The starting design is a minibinder of 85 residues, modelled against acylphosphatase from Ruminococcus.

Target sequence: MLTKRKKVRKYIRFYGQVQAVGFRWRTMQAAQLYGATGWVRNEYDDSVSMEIQGTERQIDDVIAALDRGSYIVIERMEVKQLEPVEDENGFRVKYH

Starting binder sequence: ENSYTIRVLPPRKGMTEPLLEIEYPDGNDGESRTLFYFISKDVDAEKVAEEVKKVLPKLDLSKEEERKKLLKAVRKAKKKYKKEQ

Co-folded model of the target and the binder:
């Protein structure tokens, strides 16, 4: 019998000092390190949005890495749960 | 009468800032959404939560304009309850 940790998928929108501070690059590095998949994108209202999939711990570790980033100031996050996707690989930056 | 949940969470693993967590239903798709506000360690997060509790029942968080009112209330409370040296 195999025990697997449940993967979840979240949409998260970050507000604060989150653009032009290395946020997206740090997100990609952290997701790669911790094994989360998805994407991150700058928004026109100066926020950053992402979809991220992994265990709750993997996602929390990515967020903690972002919070430690130099010049990054997260004021608030808006979080919505999503249905997981199958066979997603990697984490990428998206553009409009 | 809105019955939103509001909690002060201790800093998550690897972080130094408490969070103010507010959960609300999204009226369009019926699923819950969660707002997290980062409260710096030099601010009394419990007092911020107490102030926000006063306005929260009057707000319909499914509306963006109402979430903007909430943001202003949180910012005001954070300034008011900054810990003194």
């Amino acid at each position: 019998m195999l025990t697997k940790r449940k993967k979840v998928r979240k949409y998260i929108r970050f507000y604060g000092q989150v653009q032009a501070v290395g946020f997206r690059w740090r997100t990609m590095q952290a997701a790669q390190l911790y094994g989360a998949t998805g994407w991150v994108r700058n928004e026109y209202d100066d926020s950053v949005s992402m979809e991220i999939q992994g265990t709750e711990r993997q996602i929390d570790d990515v967020i903690a890495a972002l919070d430690r980033g130099s010049y990054i100031v997260i004021e608030r996050m808006e979080v919505k749960q999503l249905e997981p996707v199958e066979d997603e690989n990697g984490f990428r930056v998206k553009y409009h | 009468e809105n019955s939103y949940t509001i909690r002060v969470l201790p800093p998550r693993k690897g972080m130094t800032e408490p969070l103010l967590e507010i959960e609300y239903p999204d009226g369009n798709d019926g699923e819950s959404r969660t707002l997290f506000y980062f409260i710096s360690k030099d601010v009394d997060a419990e007092k911020v939560a107490e102030e926000v509790k006063k306005v929260l029942p009057k707000l319909d968080l499914s509306k963006e304009e109402e979430r903007k009112k909430l943001l202003k209330a949180v910012r005001k409370a954070k300034k008011k309850y900054k810990k003194e040296q």

The binder's third strand pairs with a target strand, with backbone hydrogen bonds from binder T34, F36 and F38 to target V79, M77 and E75, respectively. A binder loop carrying R12 and M15 reaches the target helix bearing D60, A64 and D67, while L71 and R75 of the binder's second helix sit near target R76 and E75. All structures and binding changes here come from computation, and none has been checked by experiment. Replacements always refer to the binder.

## Variant 1: T34F and F38Y

Binder T34 pairs with target V79, and F38 rests against target D67, I74, E75 and M77. Replacing both leaves predicted binding about the same. F34 keeps the backbone bond, and Y38 preserves the ring's contacts while hydrogen bonding to D67, for no evident benefit.

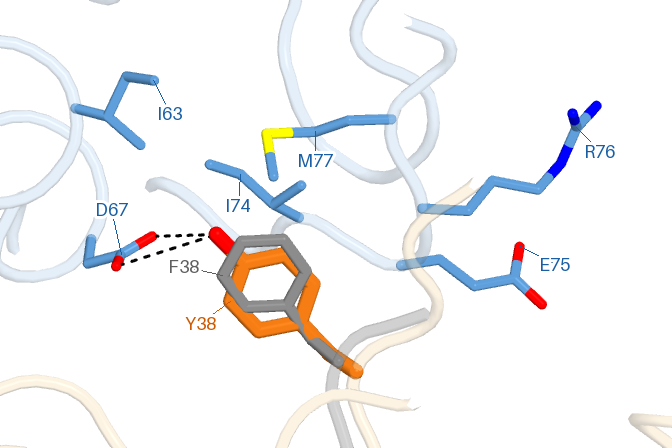
F38Y near target D67, I74, E75 and M77, with the old side chain gray, the new one orange and target residues blue. Only one of the repeated predictions is pictured each time, with dashes for its possible hydrogen bonds; the text counts only contacts that most of the models share.

## Variant 2: M15W and R75Y

Binder M15 lies against target A64 and D67, while R75 forms a salt bridge with target E75. The result is a large predicted loss. W15 shifts toward target D60 and I63, and Y75 has no stable partner. Either the bulkier loop residue or the missing charge pair could be responsible.

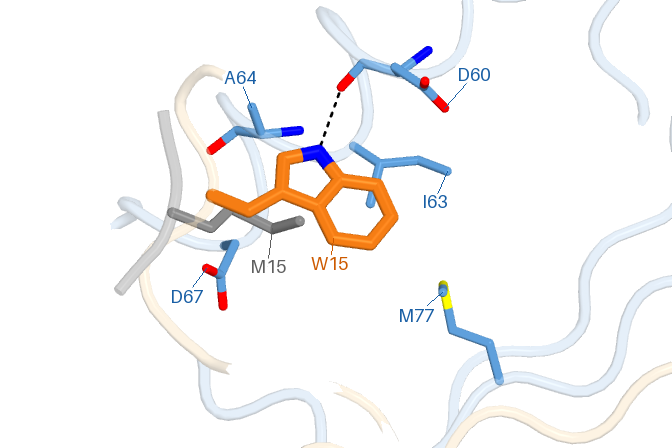
M15W beside target D60, I63, A64 and D67.

## Variant 3: M15K and F36R

These replacements put positive charges where binder M15 meets the target helix and F36 covers target M77 and V79. The variant is a far poorer predicted binder and cannot be placed reliably on the target. A charge probably suits that nonpolar pair badly, though M15K may contribute.

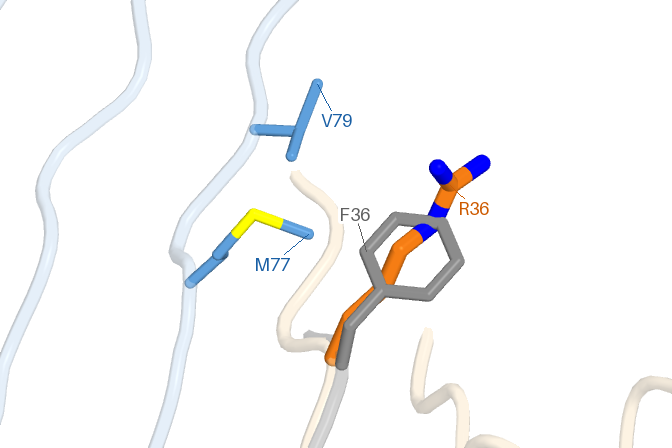
F36R with target M77 and V79.

## Variant 4: M15K and Y37F

M15K again alters the binder's contact with target A64 and D67, and Y37F removes a hydroxyl from the ring beside target R76. Predicted affinity is lower. F37 still meets R76, but K15 leaves A64, contacting D67 and hydrogen bonding to its backbone. Binder R12 also trades target D60 for D67, so the rearranged loop is the likelier cause.

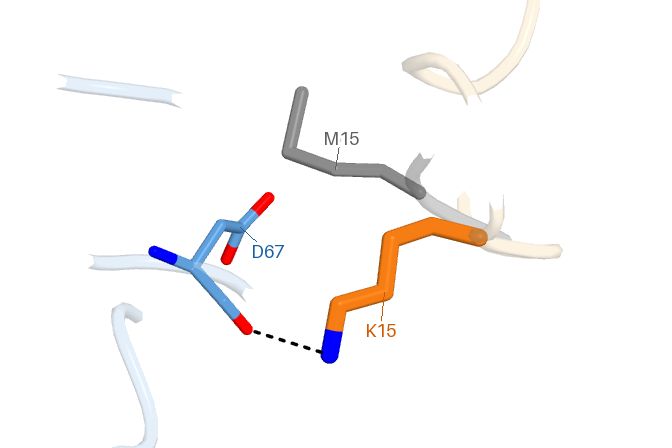
M15K near target D67, with the old binder laid onto the new pose.

## Variant 5: F36E and K78E

Acids replace binder F36, over target M77 and V79, and binder K78, which only grazes target E75. The pair is predicted to impair binding severely, and no dependable bound arrangement emerges. As with arginine, a charge at 36 probably fits poorly against the nonpolar surface.

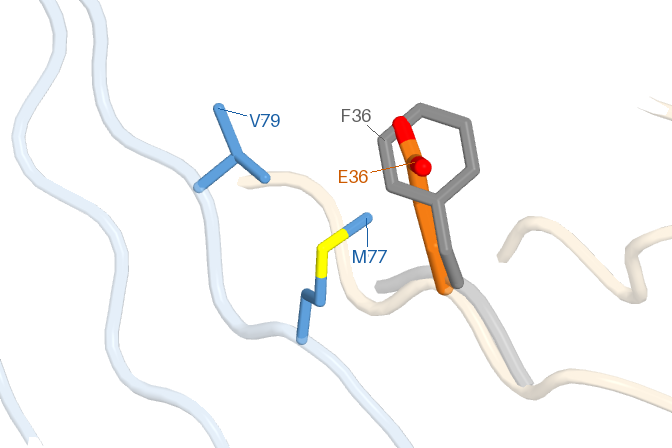
F36E with target M77 and V79.

## Variant 6: A49K and L71V

Binder A49, in the first helix, has no lasting target contact, whereas L71 leans on target R76. This variant is a better predicted binder and becomes the working design. K49 stays clear of the target, and V71 still meets R76. The smaller side chain may fit more comfortably, but the contacts do not explain the gain.

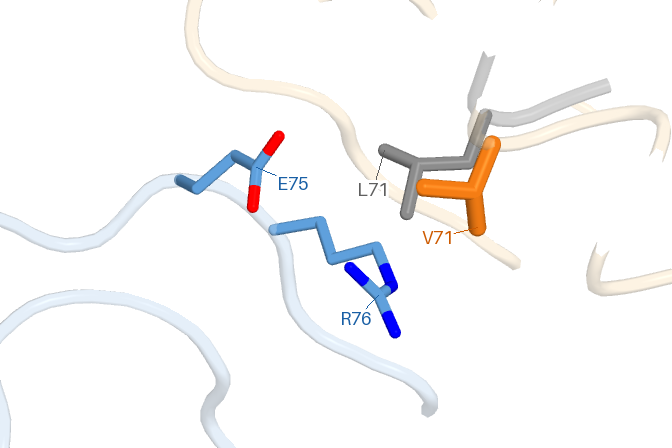
L71V near target E75 and R76.

## Variant 7: R33K and F38Y

Binder R33 lies along target K80 despite their like charges, and F38 sits among target D67, I74, E75 and M77. Predicted binding is essentially level with the working design. K33 stays against K80, and Y38 again hydrogen bonds to D67, so its hydroxyl appears tolerated rather than useful.

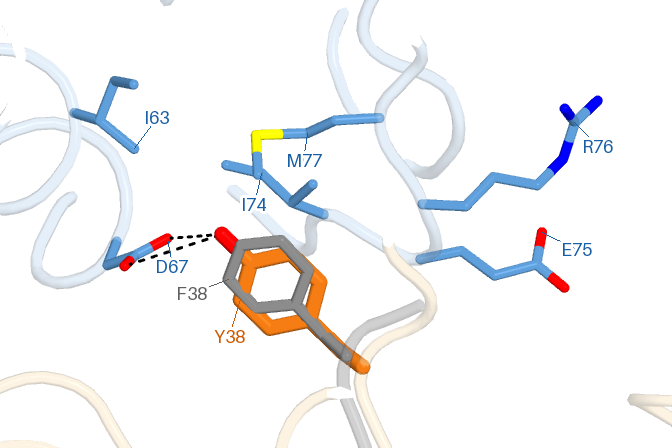
F38Y among target D67, I74, E75 and M77.

## Variant 8: E17R and F36Y

Binder E17 sits close to another acid, target D67, while F36 covers target M77 and V79. Together the replacements are predicted to improve binding, and both enter the working design. R17 forms a salt bridge with D67 and a hydrogen bond to the backbone of target I74. Y36 keeps the old contacts, so turning repulsion into attraction at 17 is the likelier explanation.

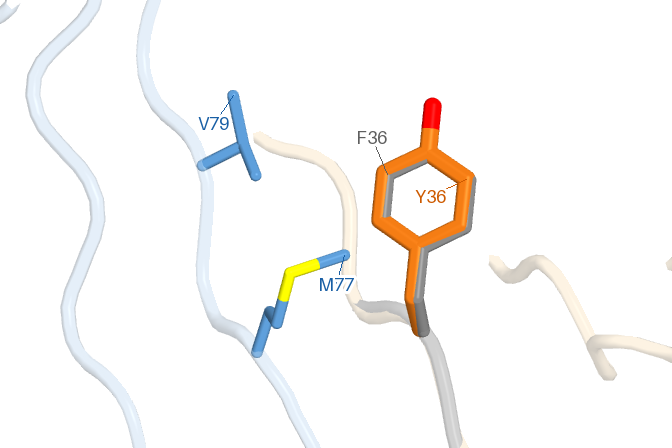
F36Y against target M77 and V79.

## Variant 9: Y36F and V71T

Y36F restores the original binder ring over target M77 and V79, and V71T adds polarity beside target R76. Predicted affinity hardly moves. F36 makes the same contacts, and T71 hydrogen bonds to R76. The hydroxyl at 36 seems dispensable, which supports E17R as the source of the earlier gain.

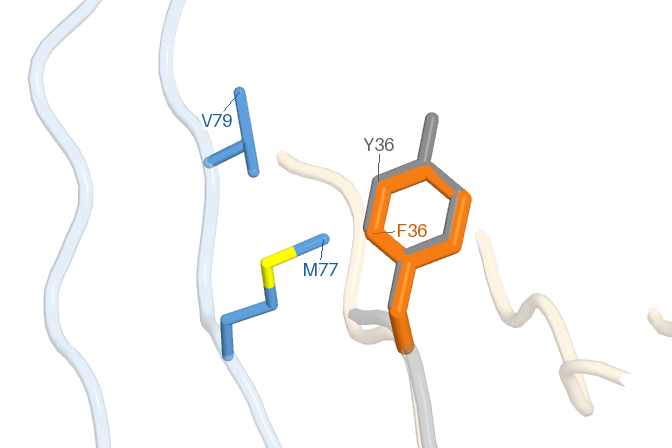
Y36F against target M77 and V79.

## Variant 10: R12L and D29W

Both replacements remove salt bridges, from binder R12 to target D60 and from binder D29 to target K80. The variant scores about level with the working design in predicted binding. L12 settles against target I63 and A64, while W29 finds no lasting partner. Binder D26 and E31 now pair with K80, which may compensate.

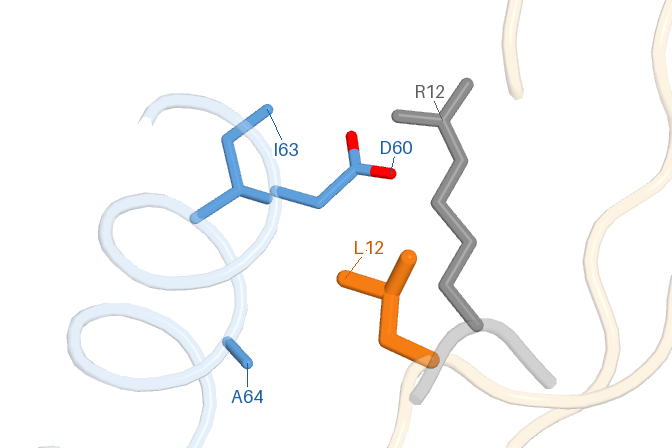
R12L near target D60, I63 and A64.

## Variant 11: R33Q and Y36F

R33Q removes the binder's positive charge alongside target K80, and Y36F again trims the ring over target M77 and V79. No clear change in binding is predicted. Both residues keep their packing, and binder D26 takes over from D29 in pairing with K80. The like charge at 33 apparently costs little.

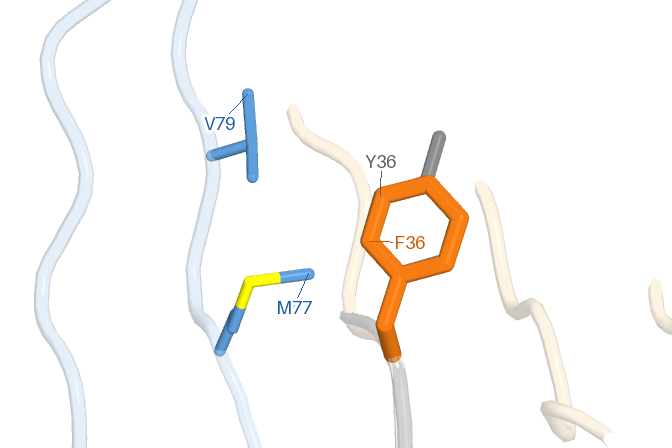
Y36F beside target M77 and V79.

## Variant 12: D29M and E31L

Binder D29 pairs with target K80, while E31 only brushes target K80 and Q81. With both made nonpolar, predicted affinity is much the same. M29 has no stable contact, and L31 rests on Q81. This end of the interface seems permissive.

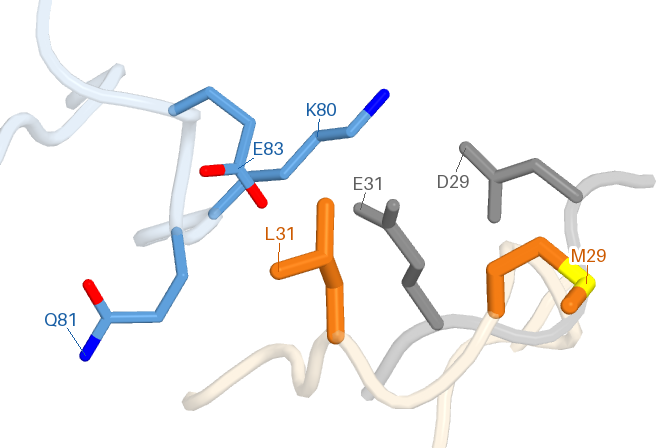
E31L and D29M near target K80, Q81 and E83.

## Variant 13: G27K and A45P

Neither binder G27, in a loop, nor A45, in the first helix, makes sustained contact with the target. Replacing them brings a predicted gain, and both are carried into the working design. The new residues also stay off the target, so contacts offer no explanation. An effect on the binder's own conformation is possible.

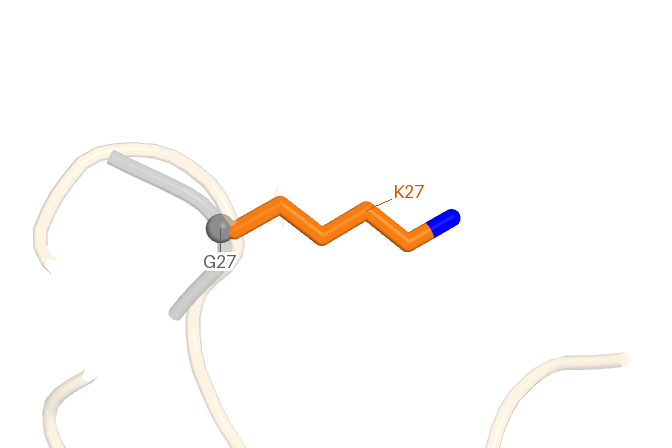
G27K, with no target residue close enough to be drawn.

## Variant 14: R33D and F38V

R33D reverses the binder charge beside target K80, and F38V shrinks the side chain lying on target I74, E75 and M77. Predicted affinity is far lower. D33 touches K80 without forming a salt bridge. V38 keeps its backbone bond and contact with E75 but no longer reaches I74 or M77, and binder R17 loses its bond to I74. Since 33 tolerates other replacements, the missing ring is the likelier cause.

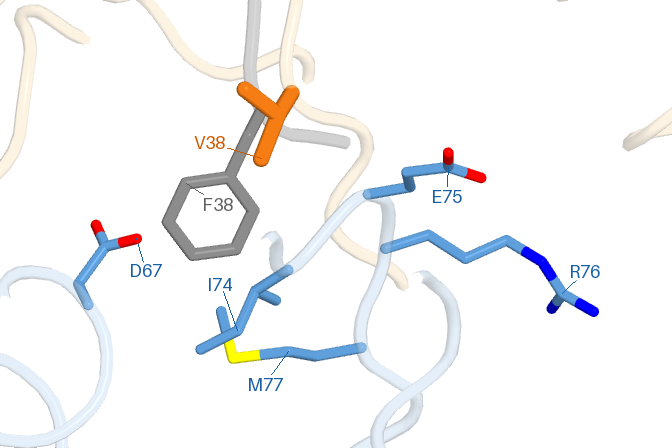
F38V near target I74, E75 and M77.

## Variant 15: S32A and F38R

Binder S32 scarcely reaches target K80, while F38 covers target I74, E75 and M77. This variant scores far below the working design in predicted binding. A32 remains peripheral. R38 gains a salt bridge with target D67 but leaves I74 and M77, while binder R17 loses D67 and I74, and binder R75 loses target E75. The new charge probably displaces existing interactions without replacing the ring's packing.

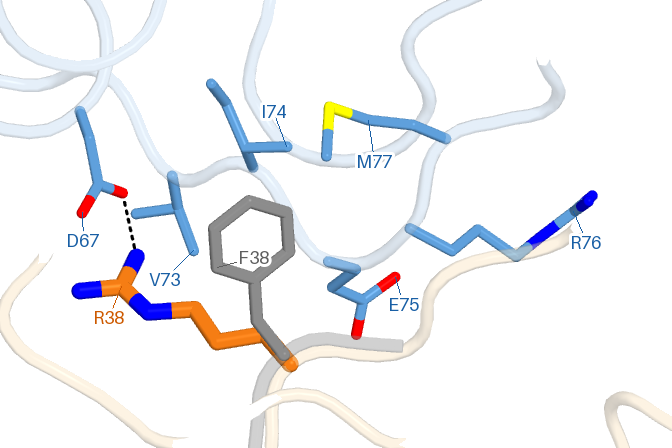
R38, from the F38R replacement, near target D67, I74, E75 and M77.

## Variant 16: Y36F and V71L

Both binder positions return to their starting residues, 36 over target M77 and V79, and 71 beside target R76. The combination is predicted to impair binding. F36 holds its contacts, but L71 now meets target E75 instead of R76. Because Y36F appears harmless in other variants, the longer side chain at 71 is the probable cause.

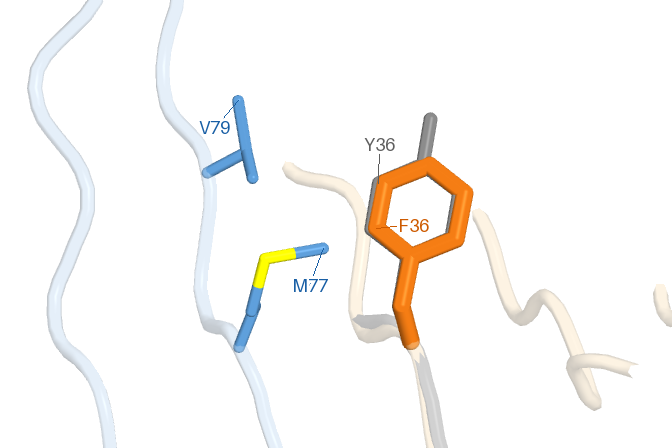
Y36F over target M77 and V79.

## Variant 17: M15K and Y36I

Binder M15 touches target A64 and D67, and Y36 spans target M77 and V79. Replacing them gives a predicted loss. K15 retains only D67, and I36 only M77. Reduced nonpolar coverage at either site could account for it.

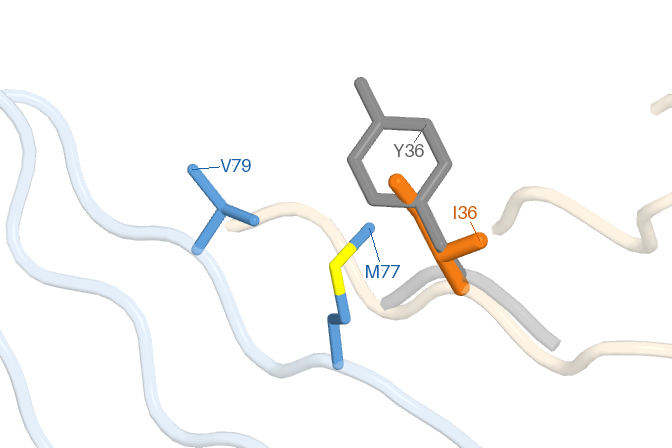
Y36I near target M77 and V79.

## The resulting design and the target's preferences

The best design overall is variant 13, which carries E17R, G27K, F36Y, A45P, A49K and L71V. It is a far better predicted binder than the start, and its interface is modelled with confidence.

Final binder sequence: ENSYTIRVLPPRKGMTRPLLEIEYPDKNDGESRTLYYFISKDVDPEKVKEEVKKVLPKLDLSKEEERKKLVKAVRKAKKKYKKEQ

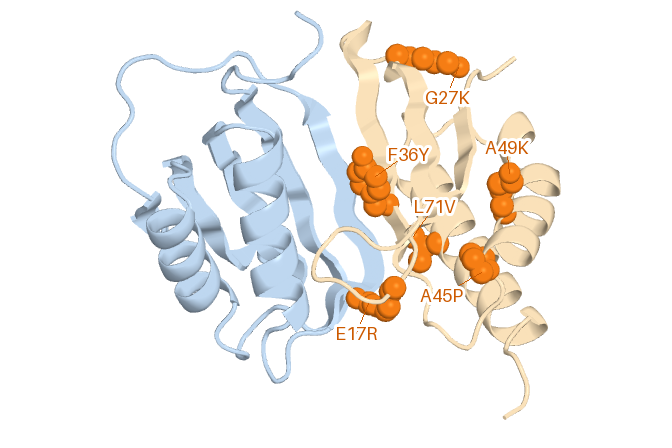
The whole final complex, with the target pale blue, the binder pale orange and side chains that differ from the start as orange spheres.

The predictions favor a binder strand paired with target E75, M77 and V79, with phenylalanine or tyrosine at binder positions 36 and 38 to cover target I74, M77 and V79. They also favor arginine at binder 17 facing target D67, and a compact valine or threonine at binder 71 beside target R76. Binder M15, against target A64, and binder R75, paired with target E75, seem worth keeping, although neither was replaced alone.

Binder position 12 and the residues around target K80 appear more flexible in what they accept. The replacements to avoid, on these predictions, are charged or smaller nonaromatic side chains at binder 36 and 38, lysine or tryptophan at 15, and leucine at 71.